A binder at this site has to satisfy two kinds of chemistry at once. The target, a bacterial TrmH family RNA methyltransferase, presents a β-strand in which charged side chains alternate with aromatic and aliphatic ones, flanked by helices and loops that are similarly mixed. The problem is to cover the nonpolar surface without leaving buried polar groups unpaired.

Target sequence: MREERRKKIEEIYKKRDKNIIVVLEDIKDKHNAGATLRSCDALGILYVYFIFNKLETTYLPAELISSSVGSSKWLEYKIFDAKNFSNPTIACIEELKQNNFKIISSVIDENAIKLPDFKWPEKSALFLGNEAYGLSEEVLKLADYKLYIPMYGMVQSLNVAVAAGIFLYDYVAKKRFFNH

Starting nanobody: QVQLQESGGGLVQAGGSLRLSCAASGSTSSILYMGWYRQAPGKEREFVAGIFYNGGTLYADSVKGRFTISRDNAKNTVYLQMNSLKPEDTAVYYCAVSTEYWIRFGRIEPENVSYWGQGTQVTVSS

Here is the predicted structure of the unmutated complex.
């Protein structure tokens, strides 16, 4: 049973989409991060990167480091934080660019590309920003693409985990069902 | 560069205990993770336990409840308390440091370790 479970895990792991990286910049609320991670797992995403520019003591790294097995076990994590980098956001972007990923920012800006019209690059790094402040100026200046979710109601923004789900499902739908 | 010095290995009867220590020196401000890995003859090096700079700990399933990792931040030293030792725990134990977080399967895999110690032998007799 343990050997059969290990082989099943390896097969699912090999099938995950390695051409998209979800990047969480300064996501403070661990419930938002956790919900996003669950969506990544369900949608077959493999890589999640975290950027912590301000706080070494966030509970999110401690939860990811936890010895408990959870949905986060099925993902691969890389963390860029202020302990090891003078500018974690820049360090993350430079690594992604070195690996030929296009930097894609999620914004609240109707002058950006509407999500339904977007054609996802072969290697995509989707950046999701802080609940209060959004993405840093560095991400916005260095992004290759800026995307928004069109909204037709009274609200001007969505919870970051909800937005993540919408972006990621659009990615999966276009890549898996429509050969984009 | 980071240099690692392990100590505390030895011969012990099954059911006994040992405490391993690993002191880090050099460019220690870049250390994000310290851990223990082990390698038995003819086998690949495997993860045992790890501790991140924020205090989070990870354990291999085979050692949960028996081994405890801890850290003295002032000394840049990590400890592995090994209780209820079994013959299958016999291996060379390696101290490890990583200067980046690259987590797979809920752990830092050996290929993502930045610096290794020289190892200390632990032998558990039946």

Structures and outcomes here are all computed: a model's assessment of the interface settles each comparison, and nothing is measured. Numbering runs sequentially along each chain, with no antibody scheme.

At the start, the binder's CDR3 lies along the strand. Its Ile103 pairs backbones with target Tyr77, while its Glu100 and Arg104 form salt bridges to target Lys78 and Glu76. CDR1 meets the target loop bearing Lys83 and Asn84. Each variant is made from, and compared with, the best design so far, the incumbent.

The first variant, Arg104→Ser/Phe105→Leu, is less likely to bind, by the model. Arg104 pairs with target Glu76, and Phe105 rests against target Tyr13. The variant cannot be placed reliably, so its contacts are unknown. Serine cannot supply the salt bridge and leucine lacks the ring, and either loss could matter.

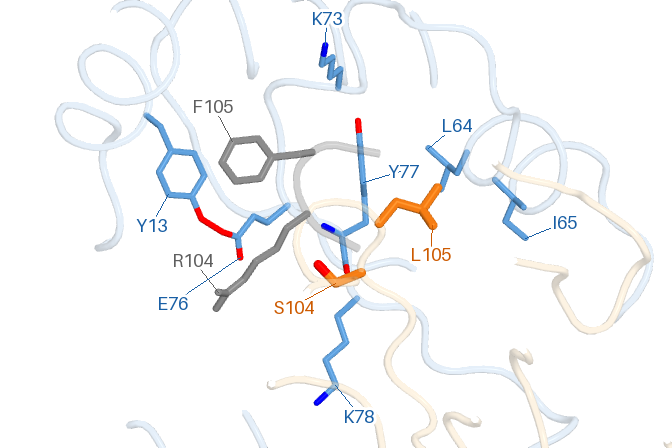
Arg104→Ser/Phe105→Leu is overlaid on the incumbent's pose, with old side chains gray, new ones orange, and target residues, including Tyr13 and Glu76, blue. Throughout, dashed lines are the polar contacts of just the one model drawn; the text goes by what most predictions agree on, which may be fewer bonds.

With Leu32→Ser/Phe52→Leu/Tyr101→Gly, the model finds binding far less likely. In the incumbent, Leu32 lies against target Lys83 and Asn84, Tyr101 covers target Ile79, and Phe52 has no consistent partner. No dependable pose emerges. Stripping packing surface from two loops probably hurts, and glycine may also loosen CDR3.

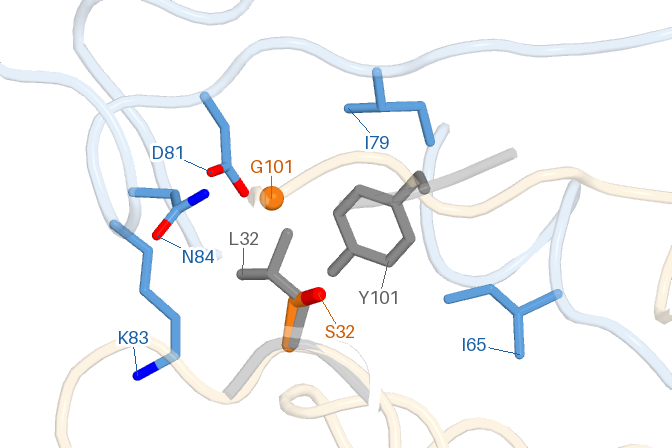
Leu32→Ser/Tyr101→Gly is superposed on the incumbent near target Ile79, Asp81, Lys83 and Asn84.

Leu58→Ile/Ile103→Val/Arg107→Asn is predicted to be much less likely to bind. Binder Leu58 only grazes target Ile65, and binder Arg107 makes no lasting contact, which leaves Ile103 on target Tyr77 as the natural suspect. Valine could keep the backbone hydrogen bond but would reach less far. With the new pose uncertain, the contacts do not fully explain so large a drop.

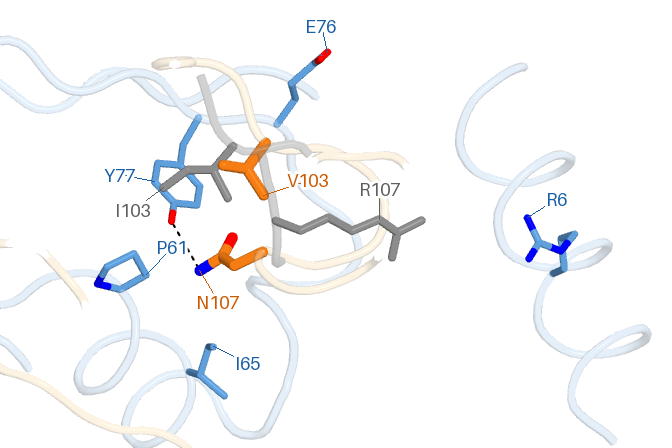
Ile103→Val/Arg107→Asn is shown with target Pro61, Ile65, Glu76 and Tyr77.

Trp102→Arg/Gly106→Leu makes binding far more likely in the model, and this variant becomes the incumbent. Gly106 only brushes target Lys73, whereas leucine settles among the target's helical residues Pro61, Ala62, Ile65, Ser72 and Lys73. Binder Tyr101 also gains packing against target Asp81, while binder Phe105 leaves target Tyr13.

At position 102, tryptophan touches target Tyr47, Tyr49, Tyr77 and Lys78. Arginine keeps only Lys78 and brings a like charge close to it. Burial of the largely nonpolar helical patch by Leu106 is therefore the more plausible source of the gain, although the two replacements are not tested apart.

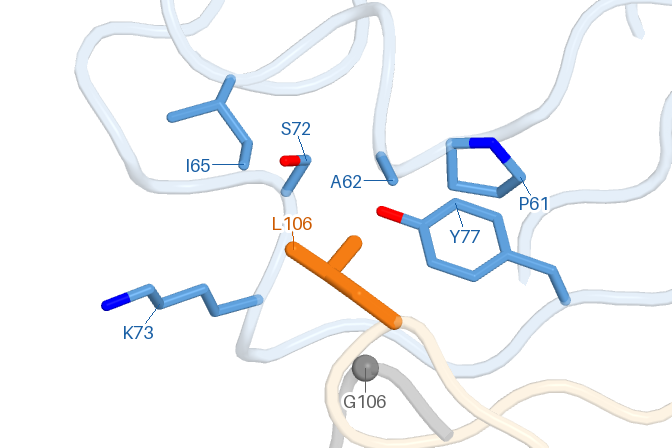
Gly106→Leu is shown among target Pro61, Ala62, Ile65, Ser72 and Lys73.

The model rates Asn54→Trp/Phe105→Leu far less likely to bind. Asn54 in CDR2 sits at the fringe of target Thr58, Leu60 and Glu63, and binder Phe105 now lies against target Ile9 and Trp74. The variant has no trustworthy pose. An indole may be too large for position 54, or leucine may be a poor substitute for the ring at 105.

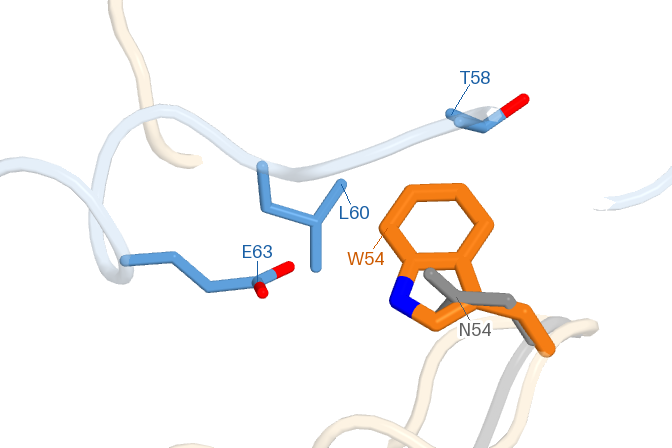
Asn54→Trp is overlaid on the incumbent's pose beside target Thr58, Leu60 and Glu63.

For Thr99→His/Arg104→Ile/Phe105→Trp, predicted binding is much less likely. Thr99 makes only glancing contact with target Asn84, but Arg104 leans on target Tyr13 and pairs with target Glu76. Isoleucine cannot balance that carboxylate, and tryptophan may crowd the space beside target Ile9 and Trp74. Both ideas are inferences, since the new arrangement is unresolved.

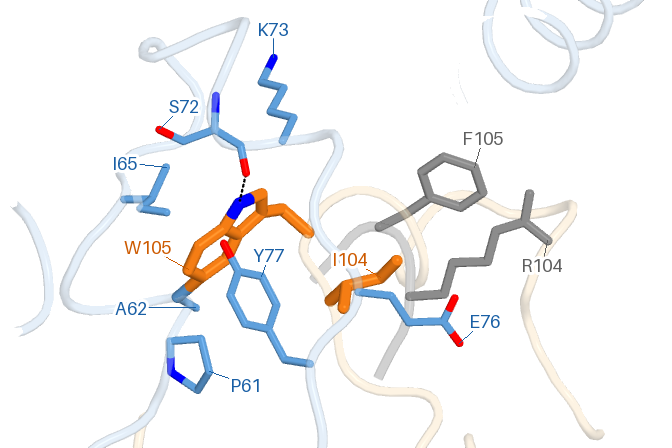
Arg104→Ile/Phe105→Trp appears with target Lys73, Glu76 and Tyr77.

Leu32→Ser/Phe105→Ile comes out far less likely to bind, by the model. It takes the leucine away from target Lys83 and Asn84 and the phenyl ring away from target Ile9 and Trp74, and yields no reliable placement. Lost packing is a reasonable guess, but the cost cannot be divided between the two sites.

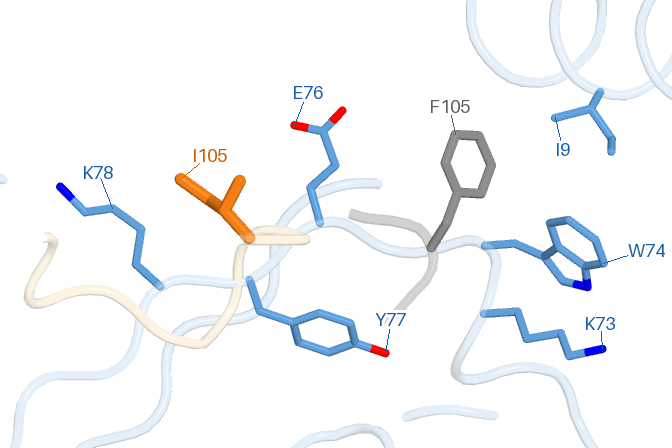
Phe105→Ile is superposed on the incumbent near target Ile9, Lys73 and Trp74.

Gly56→Val/Arg104→Lys is computed to be more likely to bind, and both replacements are carried forward. Where Gly56 hardly reaches target Leu60, valine packs against both it and target Glu63. Nearby, binder Asn54 gains a hydrogen bond to the backbone of target Thr58. Lys104 preserves the arginine's packing on target Tyr13 and Glu76, and the salt bridge with the latter. The new contacts point to a better seated CDR2, though lysine may contribute too.

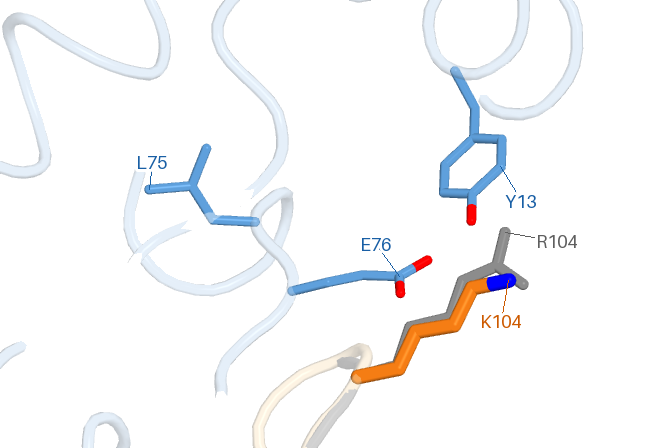
Arg104→Lys is shown beside target Tyr13, Leu75 and Glu76.

Phe52→Val/Tyr101→Val leaves the design far less likely to bind in the model. By now Phe52 rests on target Leu60. Tyr101 spans target Leu60, Ile79 and Asp81, pairing backbones with Ile79 and hydrogen bonding to Asp81. The variant's pose is uncertain, but two short valines would probably leave much of this surface uncovered, and neither offers a polar side chain.

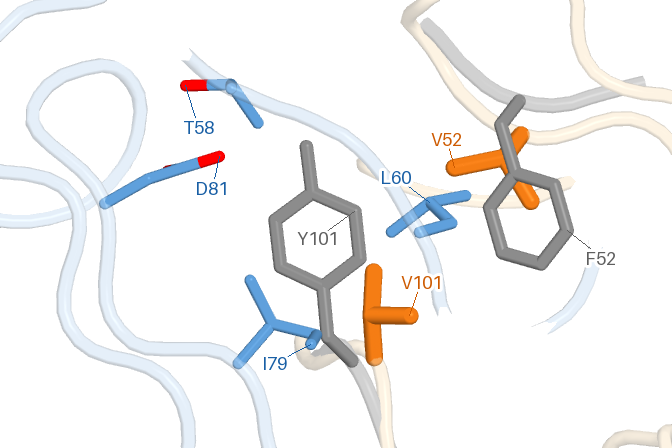
Phe52→Val/Tyr101→Val appears with target Thr58, Leu60, Ile79 and Asp81.

By the model, Ser29→Val/Phe105→Leu/Leu106→Phe is much less likely to bind. Ser29 makes a backbone hydrogen bond to target Lys83, which valine could in principle retain. The other replacements remove the ring lying against target Trp74 and put a bulkier side chain on the helical patch. Without a credible pose, any of the three could be responsible.

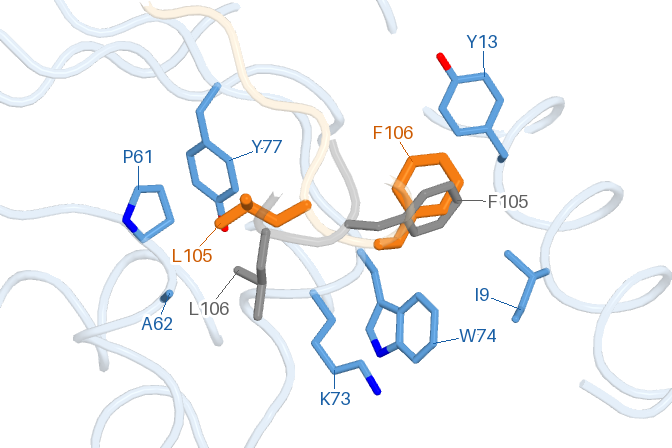
Phe105→Leu/Leu106→Phe is overlaid on the incumbent's pose near target Pro61, Ala62, Lys73 and Trp74.

With Ser30→Asn/Leu32→Val/Tyr53→Trp, the model finds binding more likely, and the variant takes over as incumbent. Ser30 has no regular partner, but Asn30 packs against target Asn84 and makes a backbone hydrogen bond to it. Binder Thr99 gains a backbone hydrogen bond to the same residue. Val32 only skims target Lys83 and Asn84, where leucine packs, and Trp53 takes over the tyrosine's contact with Lys83. The smaller residue at 32 may let its neighbours close around this loop, but the gain belongs to the set.

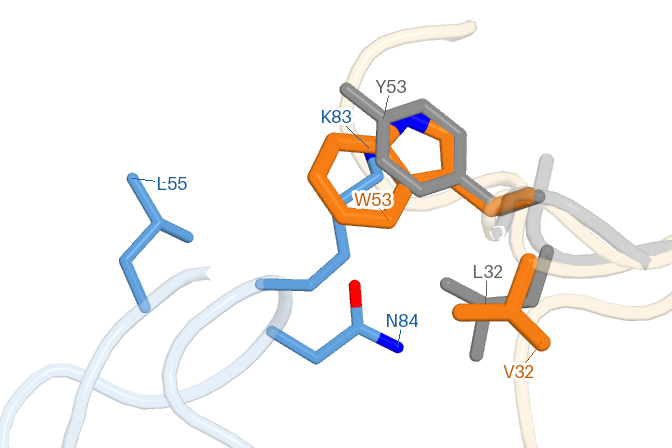
Leu32→Val/Tyr53→Trp is shown with target Leu55, Lys83 and Asn84.

Trp53→Tyr/Leu106→Met is predicted to be less likely to bind. Tyr53 touches target Leu55 as well as Lys83, and Met106 keeps all of the leucine's partners while adding target Tyr77. Binder Phe105 regains target Tyr13, but binder Asn30 loses its packing on target Asn84. The contacts alone do not explain the decline. Methionine's flexibility or tyrosine's smaller ring might carry a cost.

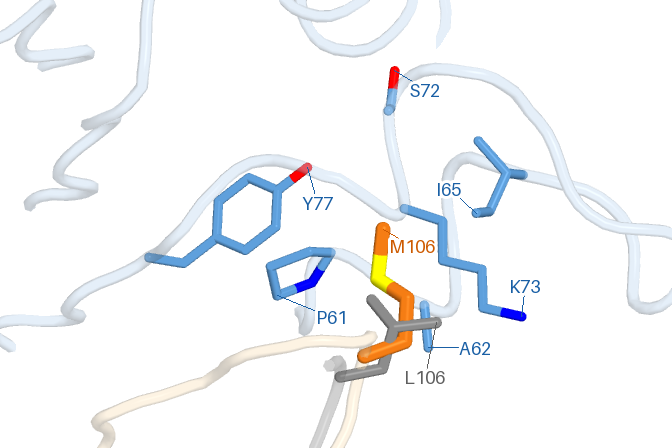
Leu106→Met is shown among target Pro61, Ala62, Ile65, Ser72, Lys73 and Tyr77.

Arg102→Glu/Ile103→Phe makes binding far less likely, according to the model. On charge alone, glutamate should suit the neighbouring target Lys78 better than arginine does. Ile103, however, fits against target Pro61 and Tyr77 while pairing with the strand, and a phenyl ring there may push the backbones apart. No firm pose is available, and the glutamate's own effect remains unknown.

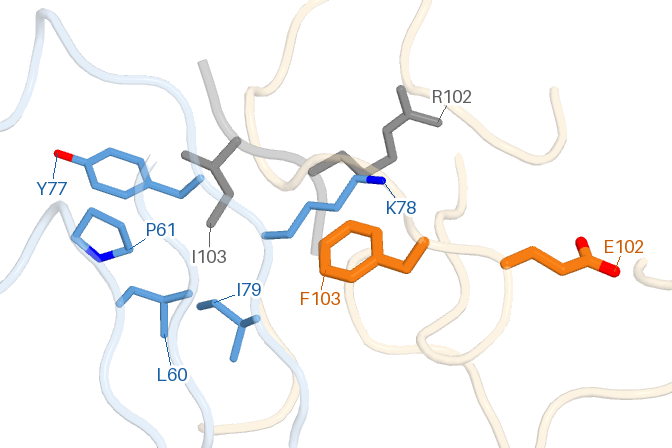
Arg102→Glu/Ile103→Phe is superposed on the incumbent beside target Pro61, Tyr77 and Lys78.

The model judges Trp53→His/Asn54→Leu/Leu106→Phe much less likely to bind. Histidine offers target Lys83 a smaller face than tryptophan, leucine has no amide for the backbone of target Thr58, and phenylalanine changes the shape presented to the helical patch. Each is a possible liability, and the variant cannot be positioned well enough to tell them apart.

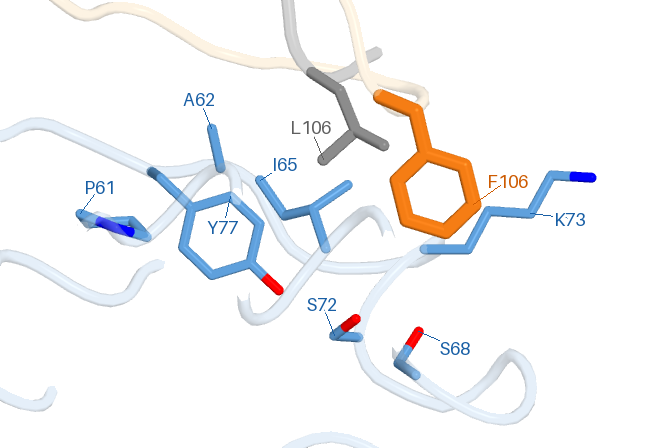
Leu106→Phe appears with target Pro61, Ile65, Ser68, Ser72 and Lys73.

For Thr99→Gln/Leu106→Arg, modelled binding is far less likely. Gln99 keeps the backbone hydrogen bond to target Asn84. Arg106 still touches target Ile65 and Lys73 and hydrogen bonds to the backbone of target Gly70, but it gives up target Pro61, Ala62 and Ser72. Elsewhere, binder Glu100 and Arg102 gain salt bridges to target Lys78 and Glu95, and binder Phe105 meets target Tyr13, while the binder's Asn30 packing and Asn54 hydrogen bond disappear. The added charge pairs apparently cannot make up for the lost close fit.

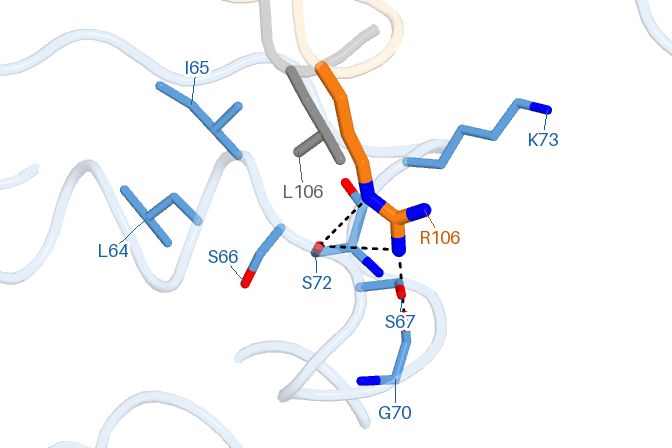
Leu106→Arg is shown near target Ile65, Gly70, Ser72 and Lys73.

Val32→Leu/Leu106→Phe is far less likely to bind, by the model. Locally little looks amiss: Leu32 packs against target Lys83 and Asn84 again, and Phe106 reaches the same residues as leucine. Yet binder Ser29 loses its hydrogen bond to target Lys83, and binder Asn30 and Val56 lose their packing on target Asn84 and Glu63. The larger side chains may hold the binder slightly off its seat.

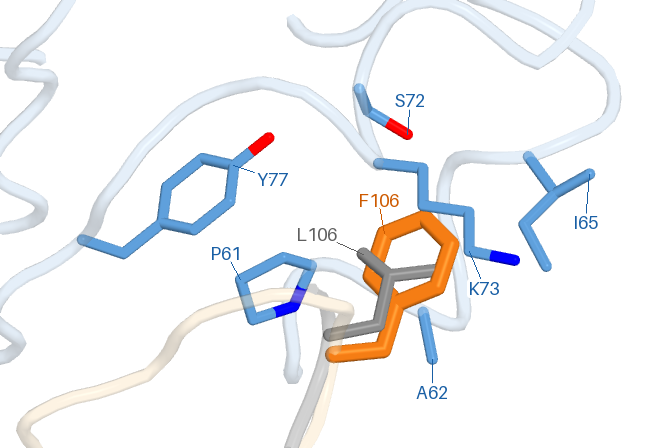
Leu106→Phe is shown against target Pro61, Ala62, Ile65, Ser72 and Lys73.

The best design overall is thus the incumbent carrying Ser30→Asn/Leu32→Val/Tyr53→Trp/Gly56→Val/Trp102→Arg/Arg104→Lys/Gly106→Leu. Its interface is predicted with confidence, and the model finds it far more likely to bind than the starting nanobody.

Final sequence: QVQLQESGGGLVQAGGSLRLSCAASGSTSNIVYMGWYRQAPGKEREFVAGIFWNGVTLYADSVKGRFTISRDNAKNTVYLQMNSLKPEDTAVYYCAVSTEYRIKFLRIEPENVSYWGQGTQVTVSS

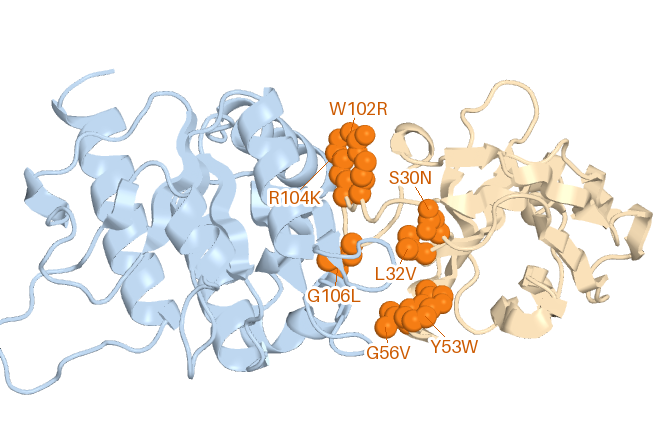
The whole final complex shows the target in pale blue, the binder in pale orange, and side chains that differ from the start as orange spheres.

The predictions favor a CDR3 that pairs with the target strand, with binder Tyr101 on target Ile79 and Asp81 and binder Ile103 on target Tyr77. Binder position 104 suits a long cation, lysine or arginine, facing target Glu76. Position 106 suits a medium-sized aliphatic side chain on the helical patch around target Pro61 and Ile65, and leucine is present in every improved design.

Around this core, the model prefers a CDR2 with Phe52 and Val56 on target Leu60, Asn54 bonded to the backbone of target Thr58, and a broad aromatic at 53 against target Lys83. In CDR1 it prefers Asn30 with a compact Val32, an arrangement in which binder positions 29, 30 and 99 hold the target's Lys83–Asn84 loop through backbone hydrogen bonds.

The predictions discourage phenylalanine, arginine or, less strongly, methionine at binder position 106, along with resizing Ile103, removing the charge at 104, shrinking the aromatics at 52 and 101, and making 54 hydrophobic. Binder Phe105 is also best kept, since every variant replacing it fares worse, although it is not among the final design's main contacts. All of these preferences come from replacements made in combination, so they are firmer for the sets than for any single residue.